# Reading a nanobody interface with a HEPN domain-containing protein

A helical tyrosine, the last in a tight cluster of four, stands out at this site on a HEPN domain-containing protein from Candidatus Bathyarchaeota archaeon. Its ring offers a flat surface for packing, and its hydroxyl can form hydrogen bonds. All structures and binding effects described here are computed, and none has been measured.

Target sequence: MSVSVAMHEIEAIEGLLSPYVYYSYEAERVLAALRELKDALNKMDKHRIRQVMEGLSNIESMAAPYRGYDFVEEALEHSKRLLDELRKIVEV

Starting nanobody (VHH): QVQLVETGGGLVQPGGSLRLSCTASGFVYDRYTSNWVRQAPGKGLEWLSGIRAKFGVRYYADSVKGRFTISRDNAKNTLYLQMNSLQPDDTAVYFCAKWTTPNDILTILIGQWIWGQGTQVTVSS

In silico complex, binder last:
């Protein structure tokens, strides 16, 4: 339920950013963090989930110079929904 | 401590050219994307171009593609932006920027942008 919703948000962000991994160190770092998060969710490792959540809370700051581009704004919306789902997961 | 300093701005006539420089201090190696960003009067930030040392890849916003060229001199720790065919709409403060993180373990997204103070480019008759 919350895990499957979180996985959908992760996949959406991956789809938006993967074309840019070759050009953007920032995109590479976000994709690496999402891989860590998927592993942590599969194992229900709440400690590691909280660590990735801390990083994801900074994603708007990381995106600051790129604001205004549609795929960036869309990825930011998915990241907000992802954080909401992750909070539910770690509260249980 | 990493610092970035932009130079090379100034007043230029329409159709003219300028080359901006961004010199970094405190870096031995730069694997991060180095970027040029501008801010026109009364407007938000506009990302223009990036160069990524790891793959030697350059990327440009559509608004400057074909007119601006980004390059690096690793020995001098300096990033360049060659700007040709300048028009009044290119008038802005130009910044170089890098995303850095002090820690690369599970805090992979924890970091900050390092910005220079900017250099003014004015394109006017």
């Amino acid at each position: 339920m919350s895990v499957s919703v979180a996985m959908h948000e992760i996949e959406a962000i991956e789809g938006l950013l993967s074309p840019y991994v070759y050009y953007s160190y920032e995109a590479e770092r976000v994709l690496a963090a999402l891989r860590e998060l998927k592993d942590a969710l599969n194992k229900m490792d709440k400690h590691r989930i909280r660590q990735v959540m801390e990083g994801l809370s900074n994603i708007e700051s990381m995106a600051a110079p790129y604001r205004g581009y549609d795929f960036v704004e869309e990825a930011l919306e998915h990241s907000k929904r992802l954080l909401d789902e992750l909070r539910k997961i770690v509260e249980v | 401590q990493v610092q970035l300093v932009e130079t090379g701005g100034g007043l230029v006539q329409p159709g003219g050219s300028l080359r901006l420089s961004c010199t970094a201090s405190g870096f031995v190696y730069d694997r991060y994307t180095s970027n040029w960003v501008r801010q026109a009067p009364g407007k938000g930030l506009e990302w223009l171009s990036g160069i990524r040392a790891k793959f030697g890849v350059r990327y440009y916003a559509d608004s400057v593609k074909g007119r601006f060229t980004i390059s690096r001199d690793n020995a001098k720790n300096t990033l360049y932006l060659q700007m040709n065919s300048l028009q009044p709409d290119d008038t802005a403060v130009y910044f170089c920027a890098k995303w850095t993180t002090p820690n690369d373990i599970l805090t992979i997204l924890i970091g900050q942008w390092i910005w220079g103070q900017g250099t003014q480019v004015t394109v006017s008759s």

That tyrosine is target Y25. Numbering runs sequentially along each chain and follows no antibody scheme. Each variant is made from, and compared with, the working design, meaning the best one so far. All mutations are in the binder.

## W99→N

Q: What happens when W99 in CDR3 becomes a small, polar asparagine?

A: Predicted binding is greatly reduced. The tryptophan lies against target E26 and M62, and without it the nanobody cannot be placed reliably. Asparagine probably offers too little surface to replace the ring.

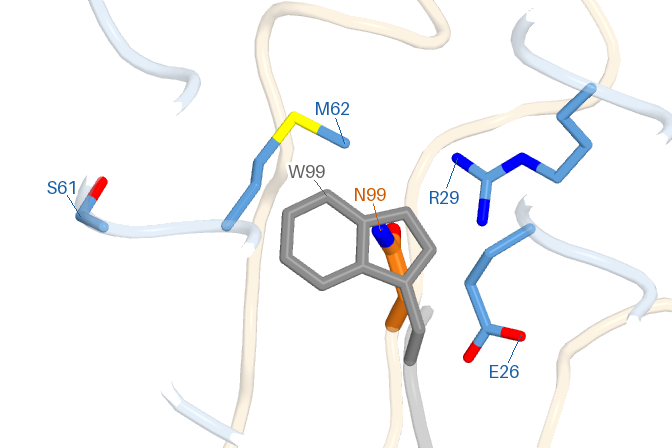
W99→N near target E26, S61 and M62, with the old side chain gray, the new one orange and target residues blue. Dashes in these pictures mark polar contacts in a single prediction; the text counts only contacts that most of the models share.

## F55→V and W99→V

Q: How does the design fare with valines replacing F55 in CDR2 and W99 in CDR3?

A: It underperforms badly in silico, with no dependable bound arrangement. Binder F55 normally rests on target Y22, and binder W99 on target E26 and M62. Valine is hydrophobic but may be too short for either job, and the two effects cannot be separated.

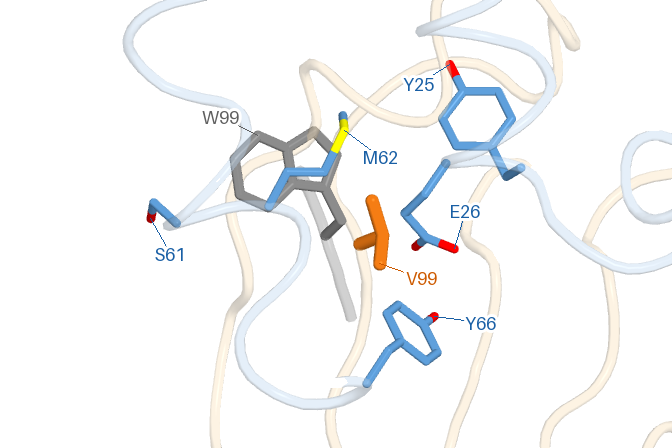
W99→V, overlaid on the earlier design's pose, near target Y25, E26 and M62.

## I105→S and L109→F

Q: What follows from putting serine at 105 and phenylalanine at 109, both in CDR3?

A: Predicted binding is improved, and both mutations enter the working design. Binder I105 has no consistent partner, whereas S105 makes a backbone hydrogen bond to target R29. Binder F109 keeps leucine's contacts with target V30, G55, L56 and M62, trades R29 and A33 for I59, and adds a backbone hydrogen bond to N58. Binder T33 also gains a backbone bond to target E26. The added bonds may explain the gain, but neither mutation can take sole credit.

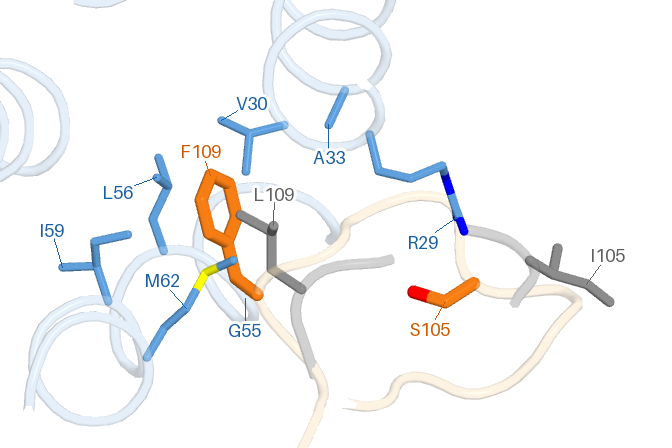
I105→S and L109→F among target R29, V30, G55, I59 and M62.

## R52→N and I110→G

Q: What if R52 in CDR2 becomes asparagine while I110 in CDR3 becomes glycine?

A: The pair is predicted to be very harmful, and no trustworthy complex emerges. Binder R52 forms hydrogen bonds to the backbone of target V21 and Y22, lies along Y23, S24 and Y25, and makes a salt bridge with E28. Binder I110 has no stable contact, so losing arginine is the likelier cause, although glycine could also loosen CDR3.

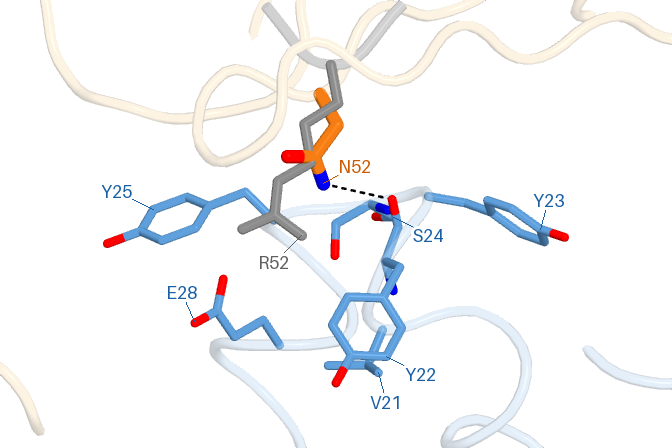
R52→N beside target V21 through Y25 and E28.

## R52→L

Q: What does leucine at CDR2 position 52 do on its own?

A: Predicted affinity is far lower. Leucine only grazes target Y23, and binder W99 loses its packing against target E26. This single mutation supports the inference that the site needs arginine's reach, charge and hydrogen-bond donors.

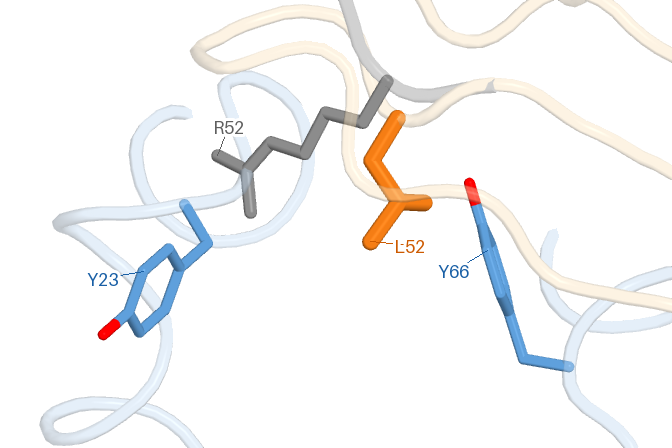
R52→L, with the old binder overlaid on the new pose, near target Y23 and Y66.

## Y32→G

Q: What is the effect of removing the side chain of Y32 in CDR1?

A: The variant outperforms the working design in silico and replaces it. Binder Y32 leans on target Y25, while glycine only brushes Y25 and E26. Elsewhere, binder A61 now meets target Y69, and binder L106 meets target E36. Removing the ring may let the nanobody settle differently, exchanging local packing for more distant contacts.

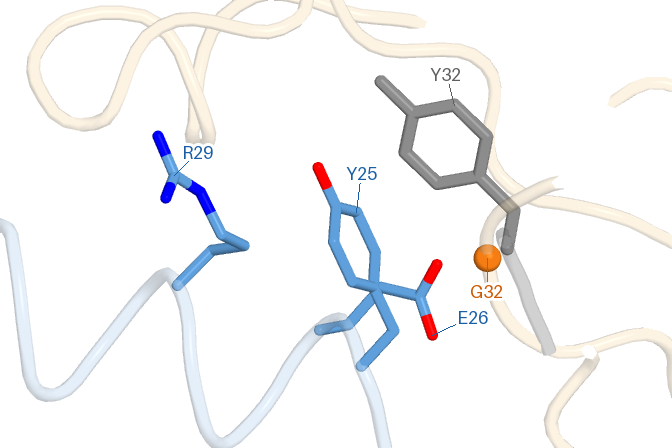
Y32→G near target Y25, E26 and R29.

## I108→G

Q: How does the same truncation play out at I108 in CDR3?

A: Predicted binding is reduced, so isoleucine stays. It sits against target R29, V30 and M62, whereas glycine just skims R29 and M62. Binder T33 swaps its hydrogen bonds with target E26 for one to the Y23 backbone, and binder A61 leaves target Y69. The lost packing seems to outweigh a new contact between binder W113 and target E26.

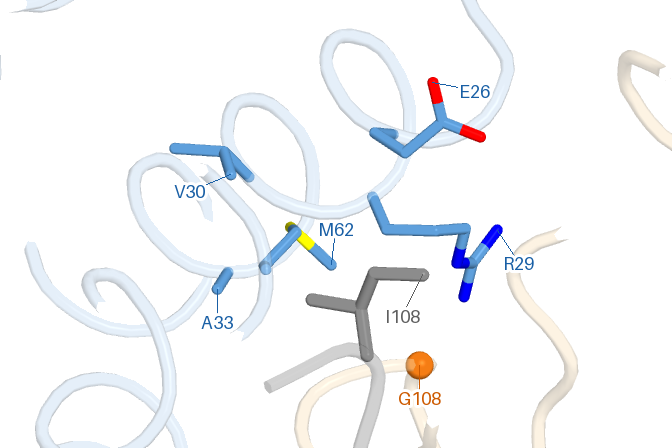
I108→G near target R29, V30 and M62.

## G32→M and W99→V

Q: What comes of methionine at 32 in CDR1 together with valine at 99 in CDR3?

A: Predicted affinity is much lower, and the binder's placement becomes uncertain. Binder G32 makes only slight contact with target Y25 and E26, while binder W99 covers target E26 and M62. The earlier variants at 99 make the missing tryptophan the main suspect, though methionine may contribute.

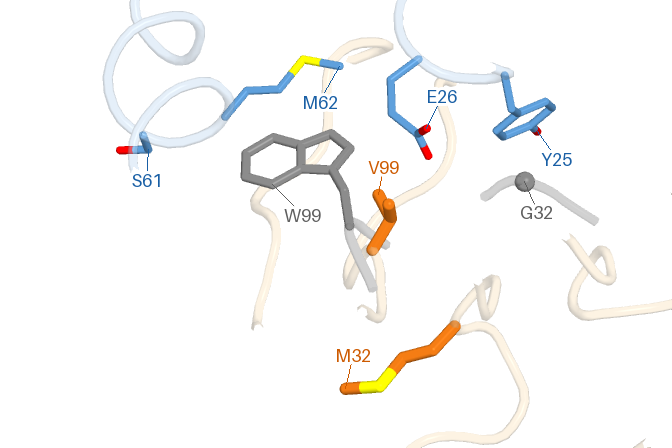
G32→M and W99→V near target Y25, E26, S61 and M62.

## I108→L

Q: How does leucine compare with its isomer isoleucine at CDR3 position 108?

A: It is predicted to be harmful. Leucine makes a backbone hydrogen bond to target R29 but gives up the packing on R29, V30 and M62. Binder T33, A61 and W113 change contacts as they do with glycine, and binder F55 gains target Y22. Since leucine is similarly hydrophobic, side-chain shape probably matters here.

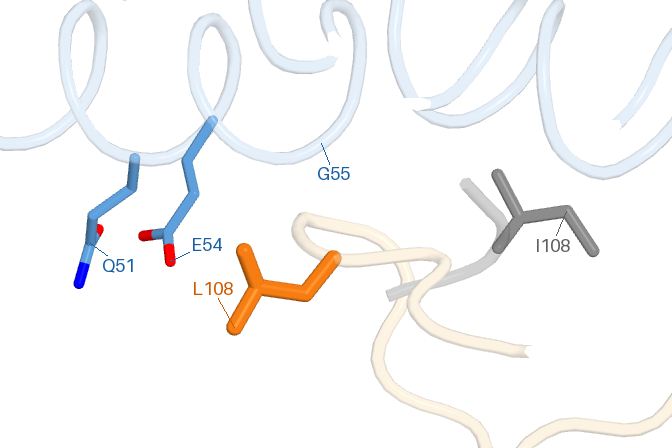
I108→L, with the old binder overlaid on the new pose, near target Q51, E54 and G55.

## G32→H and F109→V

Q: What results from histidine at 32 in CDR1 and valine at 109 in CDR3?

A: Predicted affinity is higher, and both mutations are carried forward. Histidine restores a ring against target Y25, while valine keeps only G55 from phenylalanine's patch of target V30, A33, G55, L56 and I59. Binder R31 gains a hydrogen bond to target Y25, and binder F55 meets target Y22. Binder T33 bonds to the target Y23 backbone instead of E26, and binder R52 leaves target S24. A closer fit around the tyrosines may offset the smaller patch, though neither mutation is tested alone.

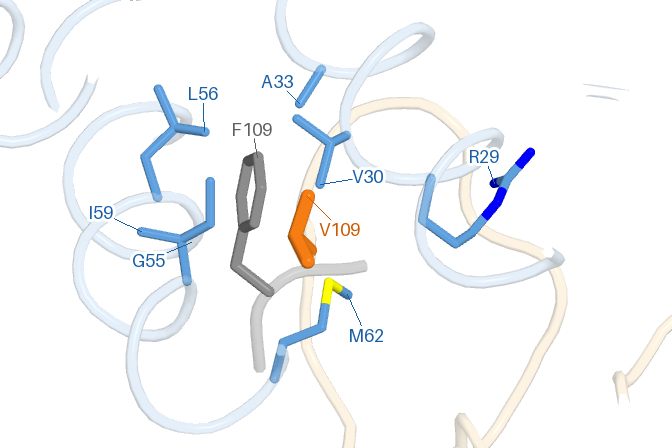
F109→V among target V30, A33, G55, L56 and I59.

## L106→E and V109→S

Q: What happens when CDR3 takes glutamate at 106 and serine at 109?

A: Predicted binding is sharply reduced. Binder L106 lightly contacts target R29, A32, A33 and E36, but glutamate finds no lasting partner, perhaps because E36 repels it. Serine replaces valine's packing on target G55 with faint contact at G55 and N58. Binder R31, R52 and S105 also lose hydrogen bonding. One or both mutated positions may need nonpolar character.

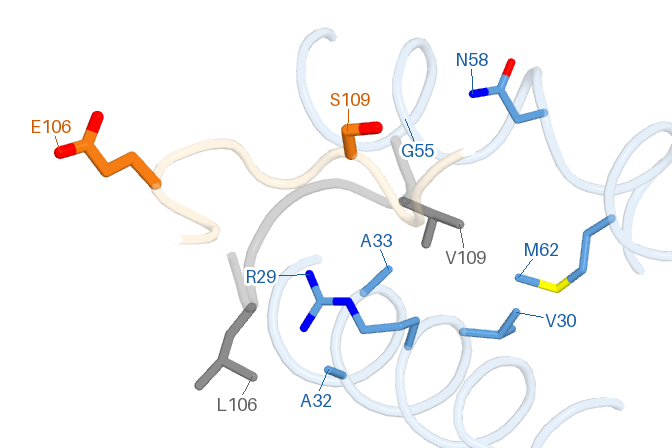
L106→E and V109→S near target R29, A32, A33, G55 and N58.

## R52→W and V109→E

Q: How do tryptophan at 52 in CDR2 and glutamate at 109 in CDR3 fare?

A: Together they underperform by a wide margin in silico. Tryptophan rests on target Y23 and S24 but lacks arginine's hydrogen bonds and salt bridge. Glutamate hardly reaches target R29 and G55, bringing charge toward a largely nonpolar patch. Binder R31 also loses target Y25, and binder T33 its bond to target Y23. Either mutation could be responsible.

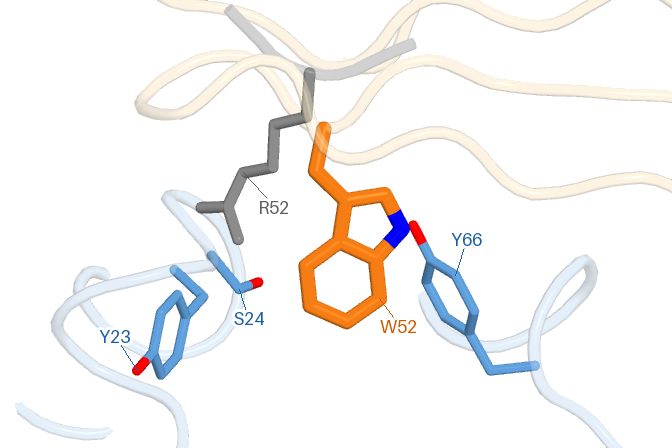
R52→W, with the old binder overlaid on the new pose, near target Y23, S24 and Y66.

## T101→N and I110→T

Q: What do asparagine at 101 and threonine at 110 do in CDR3?

A: Predicted binding is essentially unchanged, and the pair is not adopted. Asparagine keeps threonine's packing on target Y25 without its hydrogen bond. Binder R31 also loses its bond to that tyrosine, but binder D104 gains one, possibly compensating. Position 110 gives up only a glancing contact with target N58.

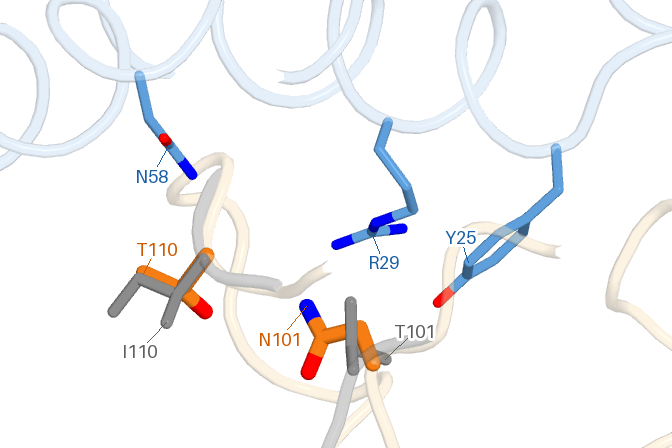
T101→N and I110→T near target Y25, R29 and N58.

## V109→A and W113→L

Q: What if two CDR3 side chains shrink, V109 to alanine and W113 to leucine?

A: The combination is predicted to be severely harmful, leaving no credible docking arrangement. Binder W113 spans target E26, M62, P65 and Y66 and bonds to the backbone of S61 and M62, while binder V109 rests only on target G55. Leucine has neither the broad ring nor its NH donor, so position 113 probably accounts for more of the loss.

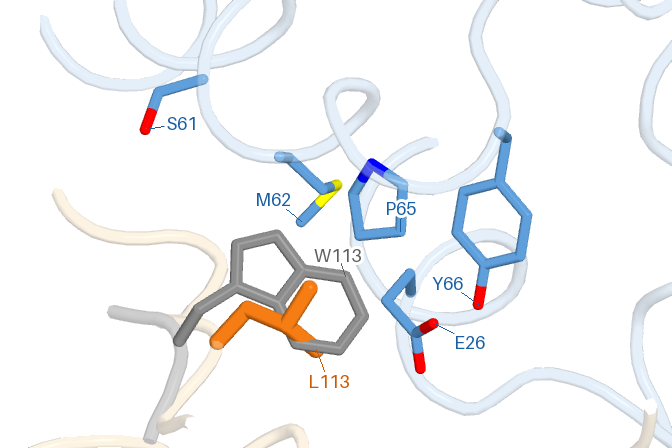
W113→L, overlaid on the earlier design's pose, near target E26, S61, M62, P65 and Y66.

## I108→G next to V109

Q: With H32 and V109 now in the binder, what does glycine at CDR3 position 108 do?

A: Predicted affinity is again lower. Here isoleucine only grazes target Q51 and G55, and glycine only R29, so direct contacts explain little. Binder V109 and I110 gain contacts, while binder R31 and R52 lose bonds to target Y25 and Y22, respectively. Isoleucine may help hold the loop's shape.

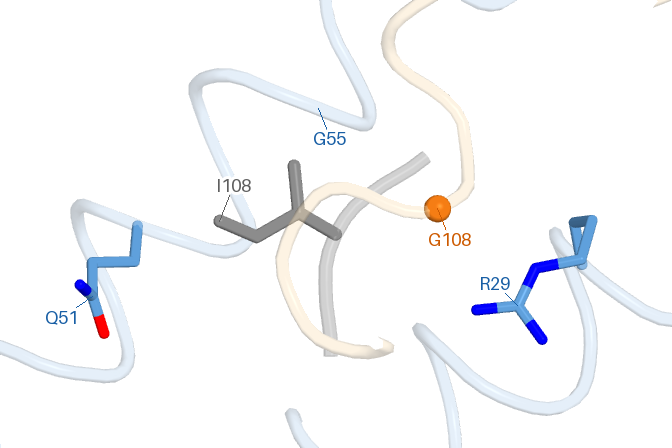
I108→G near target R29, Q51 and G55.

## R52→T and W99→Y

Q: How does the design respond to threonine at 52 in CDR2 and tyrosine at 99 in CDR3?

A: Predicted binding is drastically reduced, with no well-defined complex. Threonine is uncharged and probably too short to link target E28 with the V21 and Y22 backbone. Tyrosine may cover target Y25, E26 and M62 less well than tryptophan, but this pairing cannot show that.

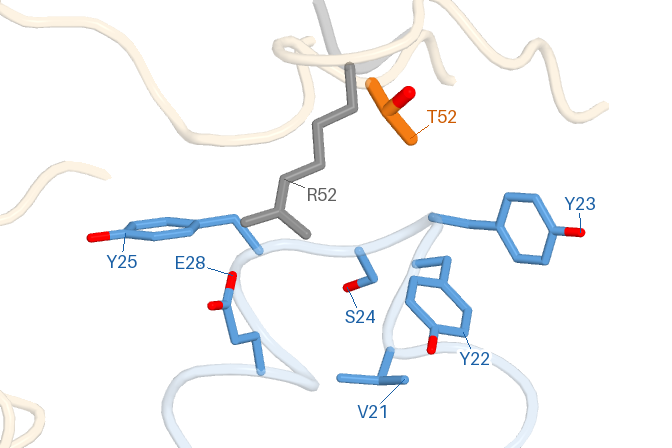
R52→T beside target V21 through Y25 and E28.

## What this target wants from a binder

The best design overall carries Y32→H, I105→S and L109→V. It far outperforms the start in silico, and its interface is predicted with confidence.

Final sequence: QVQLVETGGGLVQPGGSLRLSCTASGFVYDRHTSNWVRQAPGKGLEWLSGIRAKFGVRYYADSVKGRFTISRDNAKNTLYLQMNSLQPDDTAVYFCAKWTTPNDSLTIVIGQWIWGQGTQVTVSS

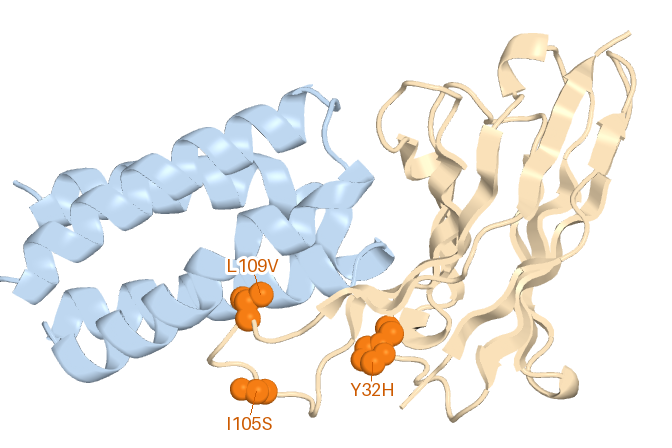
The whole final complex, with the target pale blue, the binder pale orange and side chains that differ from the start as orange spheres.

The predictions favor arginine at binder position 52, pairing with target E28 and the nearby backbone, and tryptophans at 99 and 113 against target E26 and M62. The evidence for 113 comes only from a double mutation. In the best model, binder R31, H32, T33 and T101 surround target Y25, binder S105 bonds to target R29, and framework residues including W47 and W115 cover target P65, Y66 and Y69.

Binder position 108 fares best with isoleucine. Position 32 accepts glycine or a ring, and 109 accepts nonpolar side chains of several sizes. The predictions argue against replacing binder R52, W99 or W113 and against glycine or leucine at 108. More tentatively, because those mutations come in pairs, they also disfavor polar or acidic side chains at 106 and 109.